# Designing an antibody against an archaeal molybdopterin converting factor

The target was subunit 1 of molybdopterin converting factor from Archaea, a small sulfur carrier in molybdenum cofactor synthesis.

Target sequence: MRVQVKLFASYREVVGVRQLAWTLRDGETLGALVDAVVDAYPRLRGHRDTMFLAVNRAYAQPDVVLRDGDEVALLPPVSGGFE

Starting antibody Fv: VH: EVQLVQSGAEVKKPGASVKVSCKASGYTISQFSTYWVRQAPGQGLEWIGEIFAFVGYKNFNEKFKSRATLTVDTSTSTAYLELSSLRSEDTAVYYCARFGIDLYWGQGTLVTVSS VL: DIQMTQSPSSLSASVGDRVTITCKASQNVLRSVAWFQQKPGKAPKGLIRSATYLQSGVPSRFSGSGSGTDFTLTISSLQPEDFATYYCQQQYSDEYTFGQGTKVEIK

Modelled complex:
Amino acid sequence: MRVQVKLFASYREVVGVRQLAWTLRDGETLGALVDAVVDAYPRLRGHRDTMFLAVNRAYAQPDVVLRDGDEVALLPPVSGGFE
Amino acid sequence: EVQLVQSGAEVKKPGASVKVSCKASGYTISQFSTYWVRQAPGQGLEWIGEIFAFVGYKNFNEKFKSRATLTVDTSTSTAYLELSSLRSEDTAVYYCARFGIDLYWGQGTLVTVSS
Amino acid sequence: DIQMTQSPSSLSASVGDRVTITCKASQNVLRSVAWFQQKPGKAPKGLIRSATYLQSGVPSRFSGSGSGTDFTLTISSLQPEDFATYYCQQQYSDEYTFGQGTKVEIK
């Protein structure tokens, strides 16, 4: 299955792009996706435990099973919102 | 069932502010992004901004950034758009929507700005 | 920010026709394009998300295609309830830009 990974704020600078296309096996979880992204972009490792995660603009837990075409958002913890 | 019910039509003078409410039921409002769009008479859709209250995320069309305020009151399950320094070109129907795998829309709120 | 250009601006069609609407982004937006239908006096309705995914309750005669900069909405056999205005929107950047709309009218 194929998902879009949207990166917010400082994560964009760490990865160098706003969004990634990512391919996973069917039935993989959000947590597995985050692990794979962090492994590919090691500068994100220090942020892994503090990331907020969303699937299709809804707050989500790592055990959520992803579907083909999902949008996954990785958001740093902030007060007052992002730009 | 998910529902979004918006406040009633408003008539404002130039320079005033308007605050449109969007009451959500059937879901936890802070756990979804709330989306705001407007449509001037006879015109297309124009995105205003979004608020994802749980994560503290707000995002705006640059055109509105200095005049628009987005808030969520989780105790009343209500999102708000406040638009200040109104001009006649702000006359439009304003819509809220809950983003997600399925998209749900409010019924729209007509705001008329006239002298 | 990212411009979305729809073609055509309007079209006339008959029930049963195949209708194709295109949307071109000014830069690569991957698959982050949604399509909406709007009837006069009504809120917009989501049709397609992520370029190709049908929203719940949307008839299978609607389909989306494309990635990068070029996107297409197709109605395989136009029905009376499909006469409406259609909008694409990119959801890639921080400013979610709509196309100008395509009005589909009865011939």

The site combined a hydrophobic patch (Phe8, Phe52, Ala54, Leu75), a loop from Asn56 to Tyr59, an acidic turn around Asp68, and a polar flank (Lys6, Arg12, Arg18, Gln19). Antibody residues carry the label HC (heavy chain) or LC (light chain), and unlabelled residues are the target's. Numbering is sequential along each chain.

All structures and outcomes here were computed, not measured, and real binding may differ. The starting design served as the current lead until a step improved on it.

## The hydrophobic patch and the polar rim

Step 1, HC Val55Ala, was predicted to be harmless. The alanine still rested against target Phe52 and also met Leu75, while HC Phe52 lost touch with Tyr59. A methyl group seemed sufficient here, but the current lead stayed unchanged.

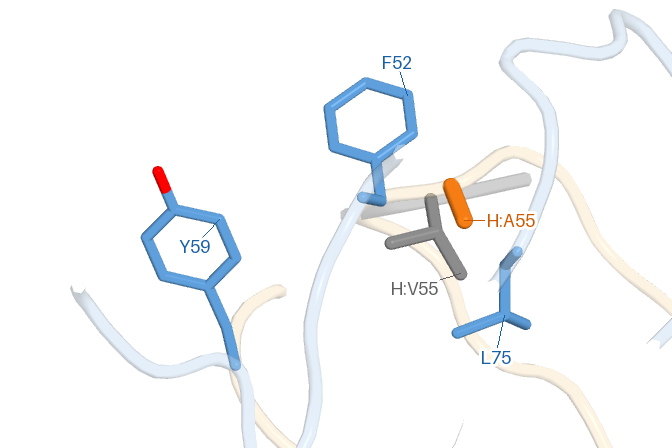
HC Val55Ala beside target Phe52, Tyr59 and Leu75, with the old side chain gray, the new one orange and target residues blue. Here and below, any dashes link polar atoms that lie close in one sampled model; some don't hold up in repeat predictions, and the text doesn't count them.

Step 2, HC Val55Trp, was also predicted to make little difference. The indole spread from target Phe52 across Leu53, Ala54 and Leu75, and HC Gln31 settled against Tyr59. The position evidently had room for a large hydrophobic group without rewarding it, so HC Val55 remained.

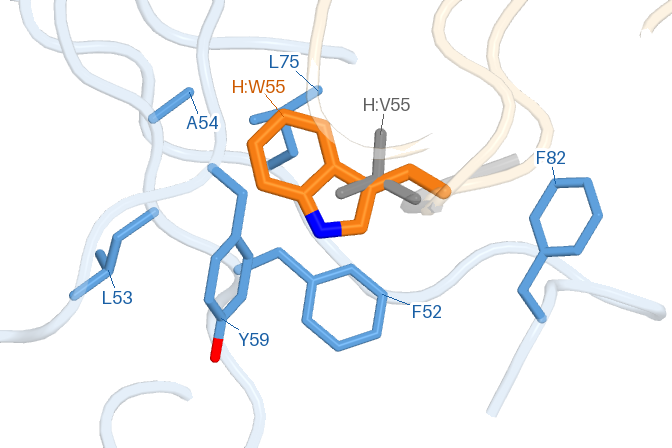
HC Val55Trp with target Phe52, Leu53, Ala54 and Leu75.

In step 3, HC Tyr57Leu/LC Asp94Gln was predicted to be harmful and was dropped. HC Leu57 kept Phe8 but lost Leu75 and Phe82, although HC Val55 now reached Leu75. LC Gln94 only grazed Arg12 and Arg18, with which the aspartate had formed salt bridges, and LC Tyr96 lost its hydrogen bond to Lys6. Either reduced packing or lost charge pairing could have been responsible.

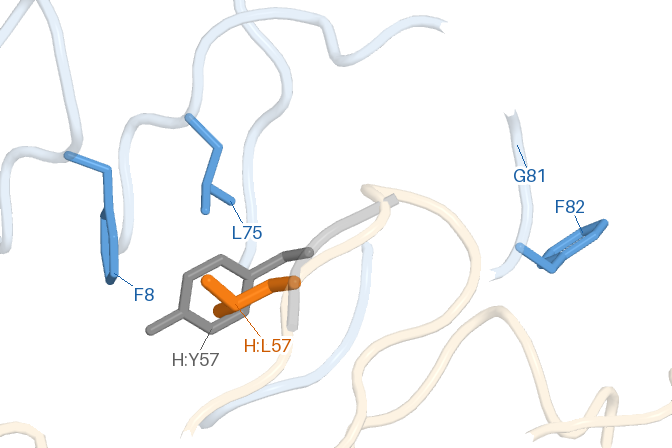
HC Tyr57Leu with target Phe8, Leu75 and Phe82.

The prediction for step 4, LC Arg49Tyr/Tyr92Phe, was harmful, and the pair was discarded. LC Arg49, a framework residue, had donated a hydrogen bond to the Gly69 backbone, while LC Tyr92 had lain against Arg18 and Gln19. The variant could not be placed reliably on the target, so its contacts offered no explanation.

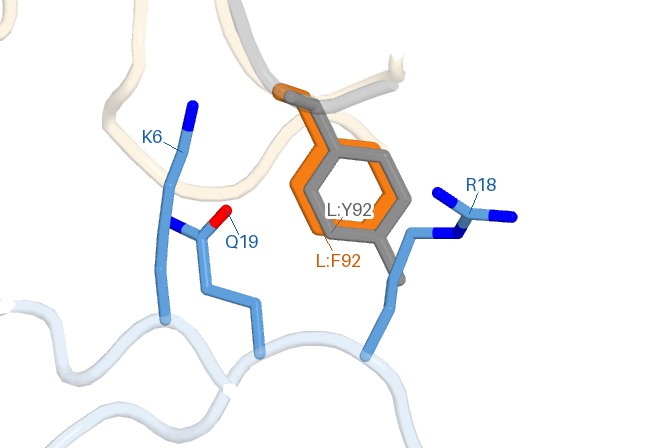
LC Tyr92Phe with target Lys6, Arg18 and Gln19.

Step 5, HC Phe54Leu/LC Arg49Ile, was predicted to be very harmful and was rejected. HC Phe54 had leaned on target Phe52 and Tyr59, but no dependable arrangement emerged for the variant. Isoleucine cannot supply arginine's side-chain hydrogen bond, and a second setback involving LC Arg49 cast suspicion on its removal, without proving the point.

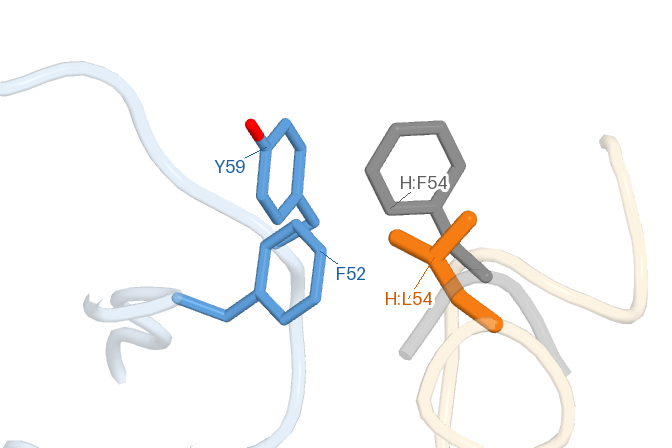
HC Phe54Leu with target Phe52 and Tyr59.

LC Tyr53Met/Asp94Leu, in step 6, was predicted to be strongly harmful and was not kept. LC Tyr53 had covered Asp68 and Gly69 and hydrogen-bonded to Asp68. The new complex was too uncertain to interpret, but leucine at LC 94 would offer no charge to Arg12 and Arg18, a plausible cost shared with step 3.

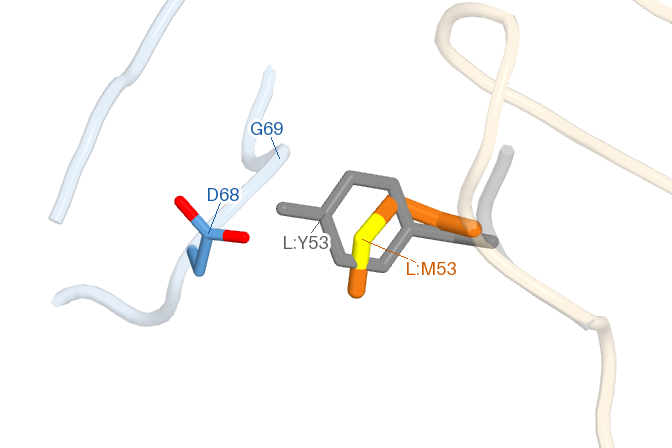
LC Tyr53Met with target Asp68 and Gly69.

For step 7, HC Gly56Ser/LC Tyr53Asp, the predicted effect was severely harmful, leaving the current lead in place. HC Gly56 had only brushed Val78, Gly81 and Phe82, and the variant's position on the target was unresolved. An aspartate near Asp68 might have been repelled, or serine might have strained a loop shape that suited glycine.

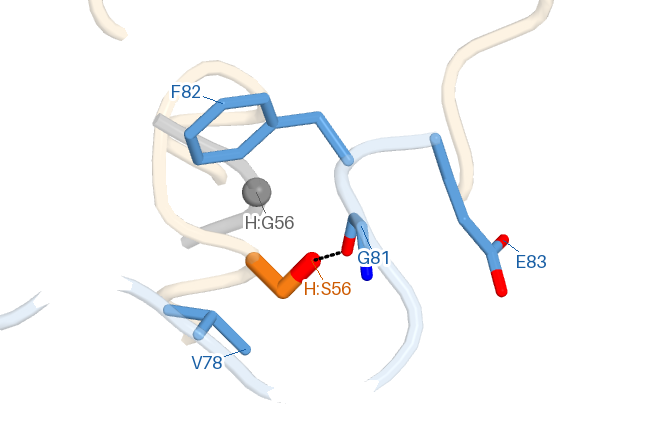
HC Gly56Ser with target Val78, Gly81, Phe82 and Glu83.

## HC CDR2 and the Asp68 turn

Step 8 combined HC Val55Ala/Tyr57Leu and was predicted to be harmless, though it was not adopted. HC Ala55 shifted from target Phe52 to Leu75, HC Leu57 held Phe8 and Leu75 without Phe82, and HC Gln31 gained contact with Tyr59. Tolerance of leucine here suggested that LC Asp94Gln had been the costlier edit in step 3, although the backgrounds differed.

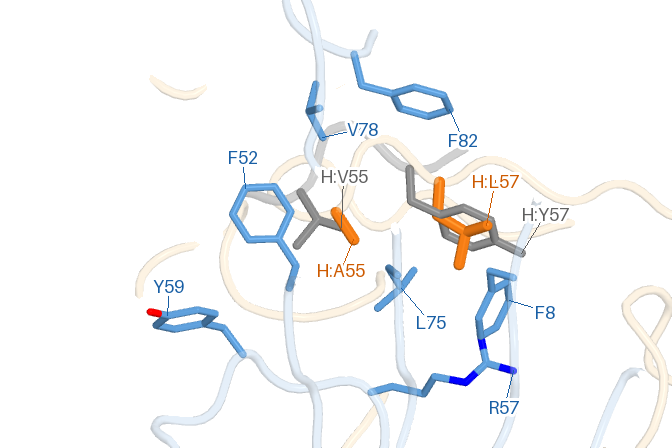
HC Val55Ala/Tyr57Leu with target Phe8, Phe52, Leu75 and Phe82.

HC Lys58Thr/Asn59Arg, in step 9, was predicted to be neutral and was set aside. Both original residues had merely skimmed the target's C-terminal tail. HC Thr58 made no lasting contact, while HC Arg59 reached Phe8 but approached Arg12 and Arg57. Added packing and charge repulsion may have cancelled.

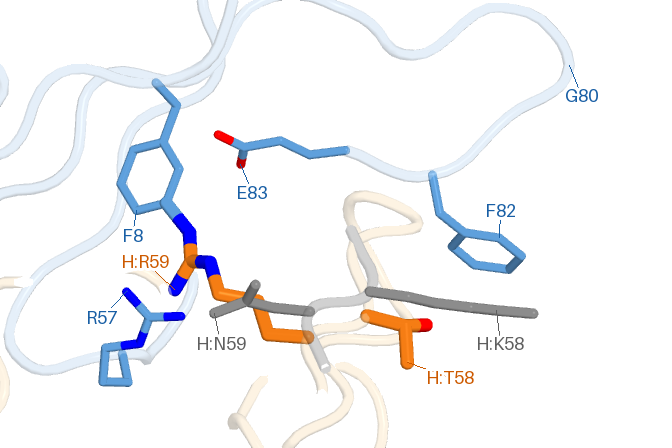
HC Lys58Thr/Asn59Arg with target Phe8, Arg57, Phe82 and Glu83.

Step 10, LC Tyr53His, was predicted to be harmless. Like tyrosine, histidine covered Asp68 and Gly69 and hydrogen-bonded to Asp68, and it added a bond to that residue's backbone. One polar ring apparently substituted for another without advantage, so the current lead stood.

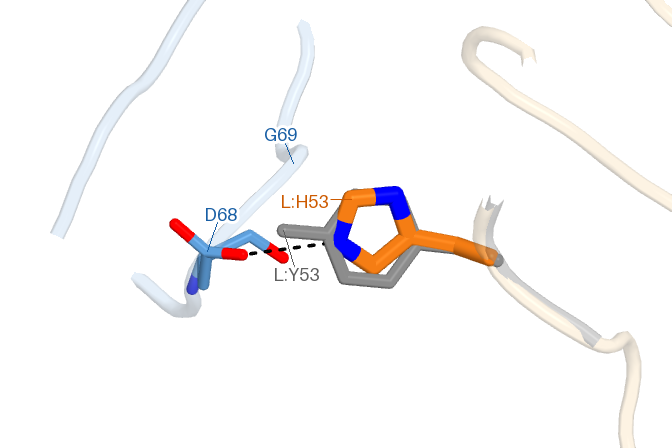
LC Tyr53His with target Asp68 and Gly69.

## Around the target's Asn56 to Tyr59 loop

In step 11, HC Ser33Val/Phe54Ala was predicted to be helpful and gave a new current lead. HC Val33 preserved the backbone hydrogen bond with Arg57 and added side-chain packing there, as HC Phe52 gave up its own Arg57 contact. HC Ala54 largely withdrew from target Phe52 and Tyr59, but HC Gln31 and HC Val55 closed against Tyr59. LC Tyr92 also gained a backbone hydrogen bond to Gln19. Valine plausibly suited the nonpolar stretch of the arginine side chain, though neither edit was tested alone.

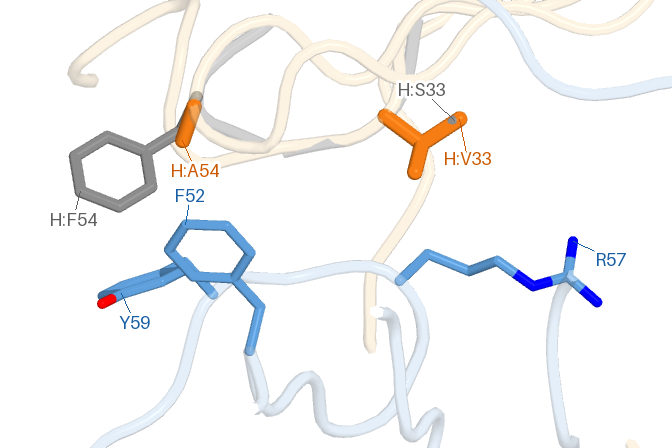
HC Ser33Val/Phe54Ala with target Phe52, Arg57 and Tyr59.

Step 12, HC Phe32Leu, was predicted to be harmful, so the phenylalanine stayed. Both side chains touched Ala58, and the contacts did not explain the loss. The ring may have filled the space better or supported the loop that bonded to the target's backbone.

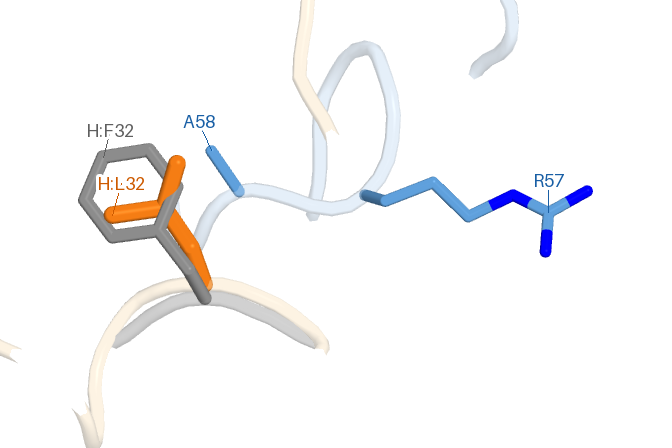
HC Phe32Leu with target Arg57 and Ala58.

A large harmful effect was predicted for step 13, HC Phe52Arg/LC Gln91Glu, which was abandoned. HC Phe52 had nestled against Ala54, Ala58 and Tyr59, and LC Gln91 had made a backbone hydrogen bond to Lys6. No trustworthy complex emerged. Putting a positive charge into a nonpolar spot near Arg57 was a likely problem, but the LC edit could also have contributed.

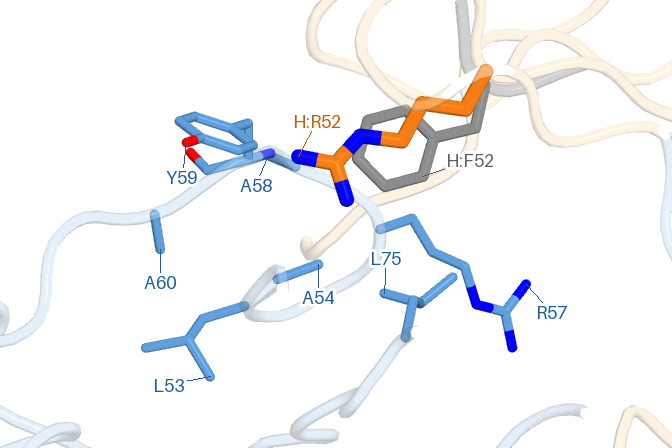
HC Phe52Arg, laid onto the earlier design's pose, with target Ala54, Arg57, Ala58 and Tyr59.

Step 14, HC Ile101Asn, was predicted to be helpful and was carried forward. Isoleucine had simply rested against Arg67, whereas asparagine kept that contact and hydrogen-bonded to Asn56 and Arg67. Elsewhere, HC Val55 moved from Tyr59 to Leu75, and LC Tyr92 lost its bond to Gln19. This lone edit suggested that the polar surface beside Asn56 preferred a hydrogen-bonding partner to a hydrocarbon.

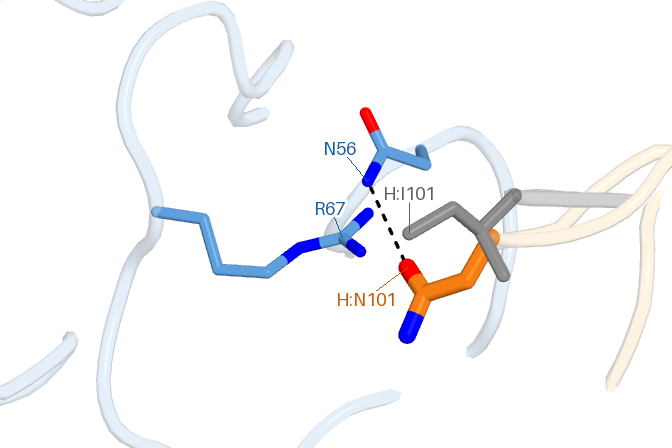
HC Ile101Asn with target Asn56 and Arg67.

HC Ala54Leu/LC Tyr96Glu, in step 15, was predicted to be helpful and entered the current lead. HC Leu54 restored packing against Tyr59, while HC Phe52 traded Ala58 for Leu75. LC Tyr96 had hydrogen-bonded to Lys6 and lain against Arg57; glutamate formed salt bridges with both. Charge pairing and better packing could each have contributed. Leucine's acceptability at HC 54 also pointed back to LC Arg49Ile as the likelier problem in step 5.

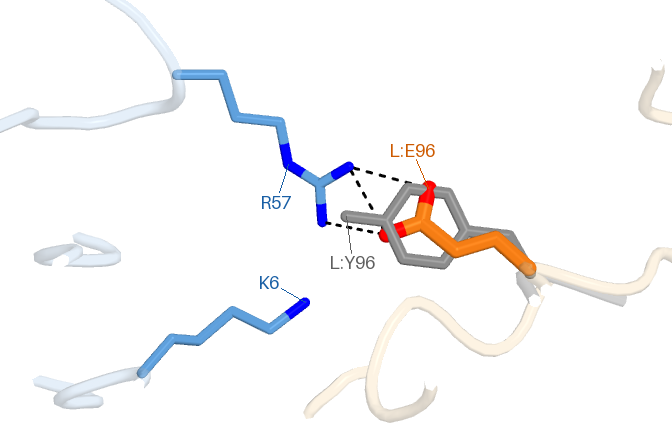
LC Tyr96Glu with target Lys6 and Arg57.

## The Phe8 patch, the Gln19 strand and the Asp68 turn

Step 16 brought together HC Val55Ala/Tyr57Phe/LC Leu30Gln/Tyr53Val. The set was predicted to be helpful and became the current lead. HC Ala55 kept target Phe52 but released Leu75, which HC Phe57 took up in place of Phe82 while retaining Phe8. HC Phe52 and HC Leu54 both gained target Phe52, and HC Phe52 returned from Leu75 to Ala58.

LC Gln30 added hydrogen bonds to the side chain and backbone of Gln19, where leucine had offered only packing. LC Val53 lost the bond to Asp68 and scarcely reached the turn, so that bond appeared dispensable. No single edit could be credited with the gain.

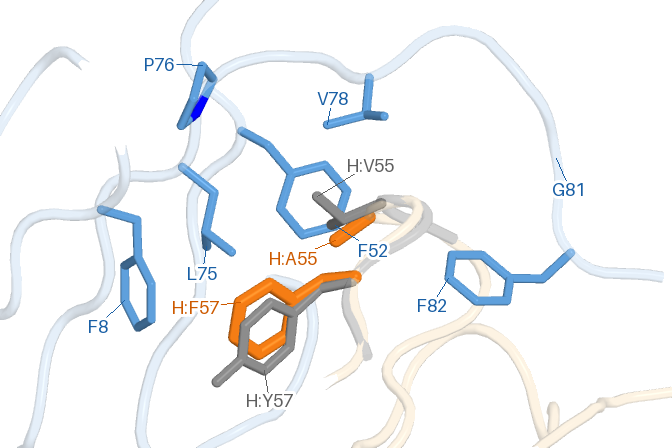
HC Val55Ala/Tyr57Phe with target Phe8, Phe52, Leu75 and Phe82.

Step 17, HC Val33Asp/Phe57Leu/LC Val53Arg/Glu96Gln, was predicted to be harmless overall and was not retained. LC Gln96 surrendered the salt bridge to Arg57, but HC Asp33 supplied one, and HC Tyr35 added a hydrogen bond there. HC Leu57 kept Phe8 and Leu75. LC Arg53 paired with Asp70 and bonded to the Asp68 backbone, yet sat close to the like-charged Arg67. LC Arg49 lost its bond to Gly69, and HC Phe52 left Tyr59. Gains and losses seemed to balance, with Arg57 accepting an acidic partner from either chain.

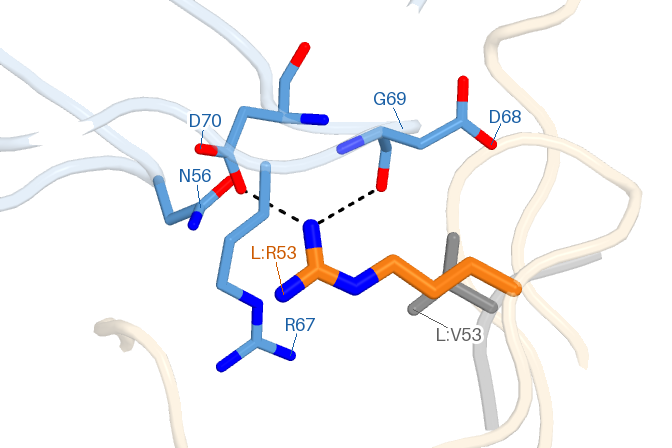
LC Val53Arg with target Arg67, Asp68, Gly69 and Asp70.

No appreciable change was predicted for step 18, HC Asn101Asp/LC Gln30Leu, and the current lead held. HC Asp101 kept the hydrogen bond to Asn56 and added a salt bridge to Arg67. LC Leu30 still touched Gln19 but could not hydrogen-bond to it, and LC Tyr92 lost a backbone bond to Lys6. The salt bridge may have offset those losses, or both edits may have mattered little.

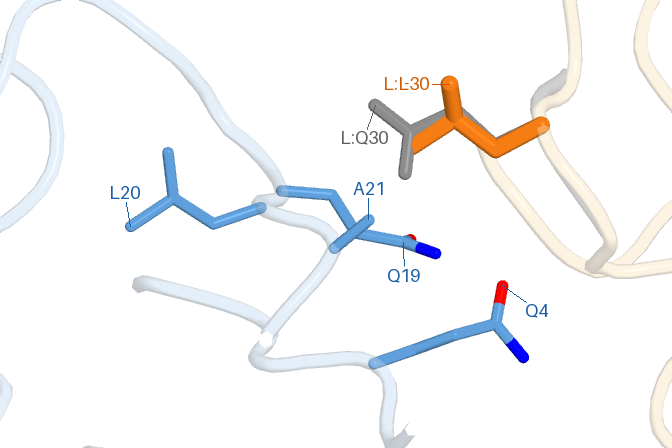
LC Gln30Leu with target Gln4, Gln19, Leu20 and Ala21.

## What the target wants from a binder

The best design came from step 16 and carried HC Ser33Val/Phe54Leu/Val55Ala/Tyr57Phe/Ile101Asn and LC Leu30Gln/Tyr53Val/Tyr96Glu. It was predicted to be far better than the start, with a confidently modelled interface.

Final sequence: VH: EVQLVQSGAEVKKPGASVKVSCKASGYTISQFVTYWVRQAPGQGLEWIGEIFALAGFKNFNEKFKSRATLTVDTSTSTAYLELSSLRSEDTAVYYCARFGNDLYWGQGTLVTVSS VL: DIQMTQSPSSLSASVGDRVTITCKASQNVQRSVAWFQQKPGKAPKGLIRSATVLQSGVPSRFSGSGSGTDFTLTISSLQPEDFATYYCQQQYSDEETFGQGTKVEIK

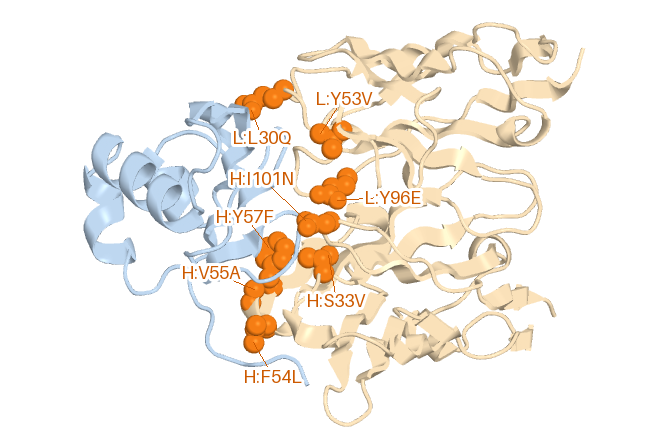
The whole final complex, with the target pale blue, the binder pale orange and side chains that differ from the start shown as orange spheres.

The predictions favored a binder anchored on the Asn56 to Tyr59 loop through backbone hydrogen bonds from HC Gln31, HC Val33 and HC Gly100. Around this anchor, they favored phenylalanine at HC 32, a small hydrogen-bonding side chain at HC 101, and acidic partners for Arg57, supplied by HC Glu50 and LC Glu96.

The hydrophobic patch and neighboring Tyr59 suited nonpolar residues: phenylalanine at HC 52, leucine at HC 54, and phenylalanine or leucine at HC 57. Alanine sufficed at HC 55, where extra bulk earned nothing. On the rim, the predictions favored keeping LC Asp94 opposite Arg12 and Arg18, and LC Arg49 beside Gly69 and Asp70. LC 30 and LC 53 were more flexible.

The changes to avoid were shrinking HC Phe32 to leucine and, less certainly because they came in paired edits, neutralizing LC Asp94, replacing LC Arg49 or HC Gly56, putting a positive charge at HC 52, and placing an acid at LC 53 beside Asp68.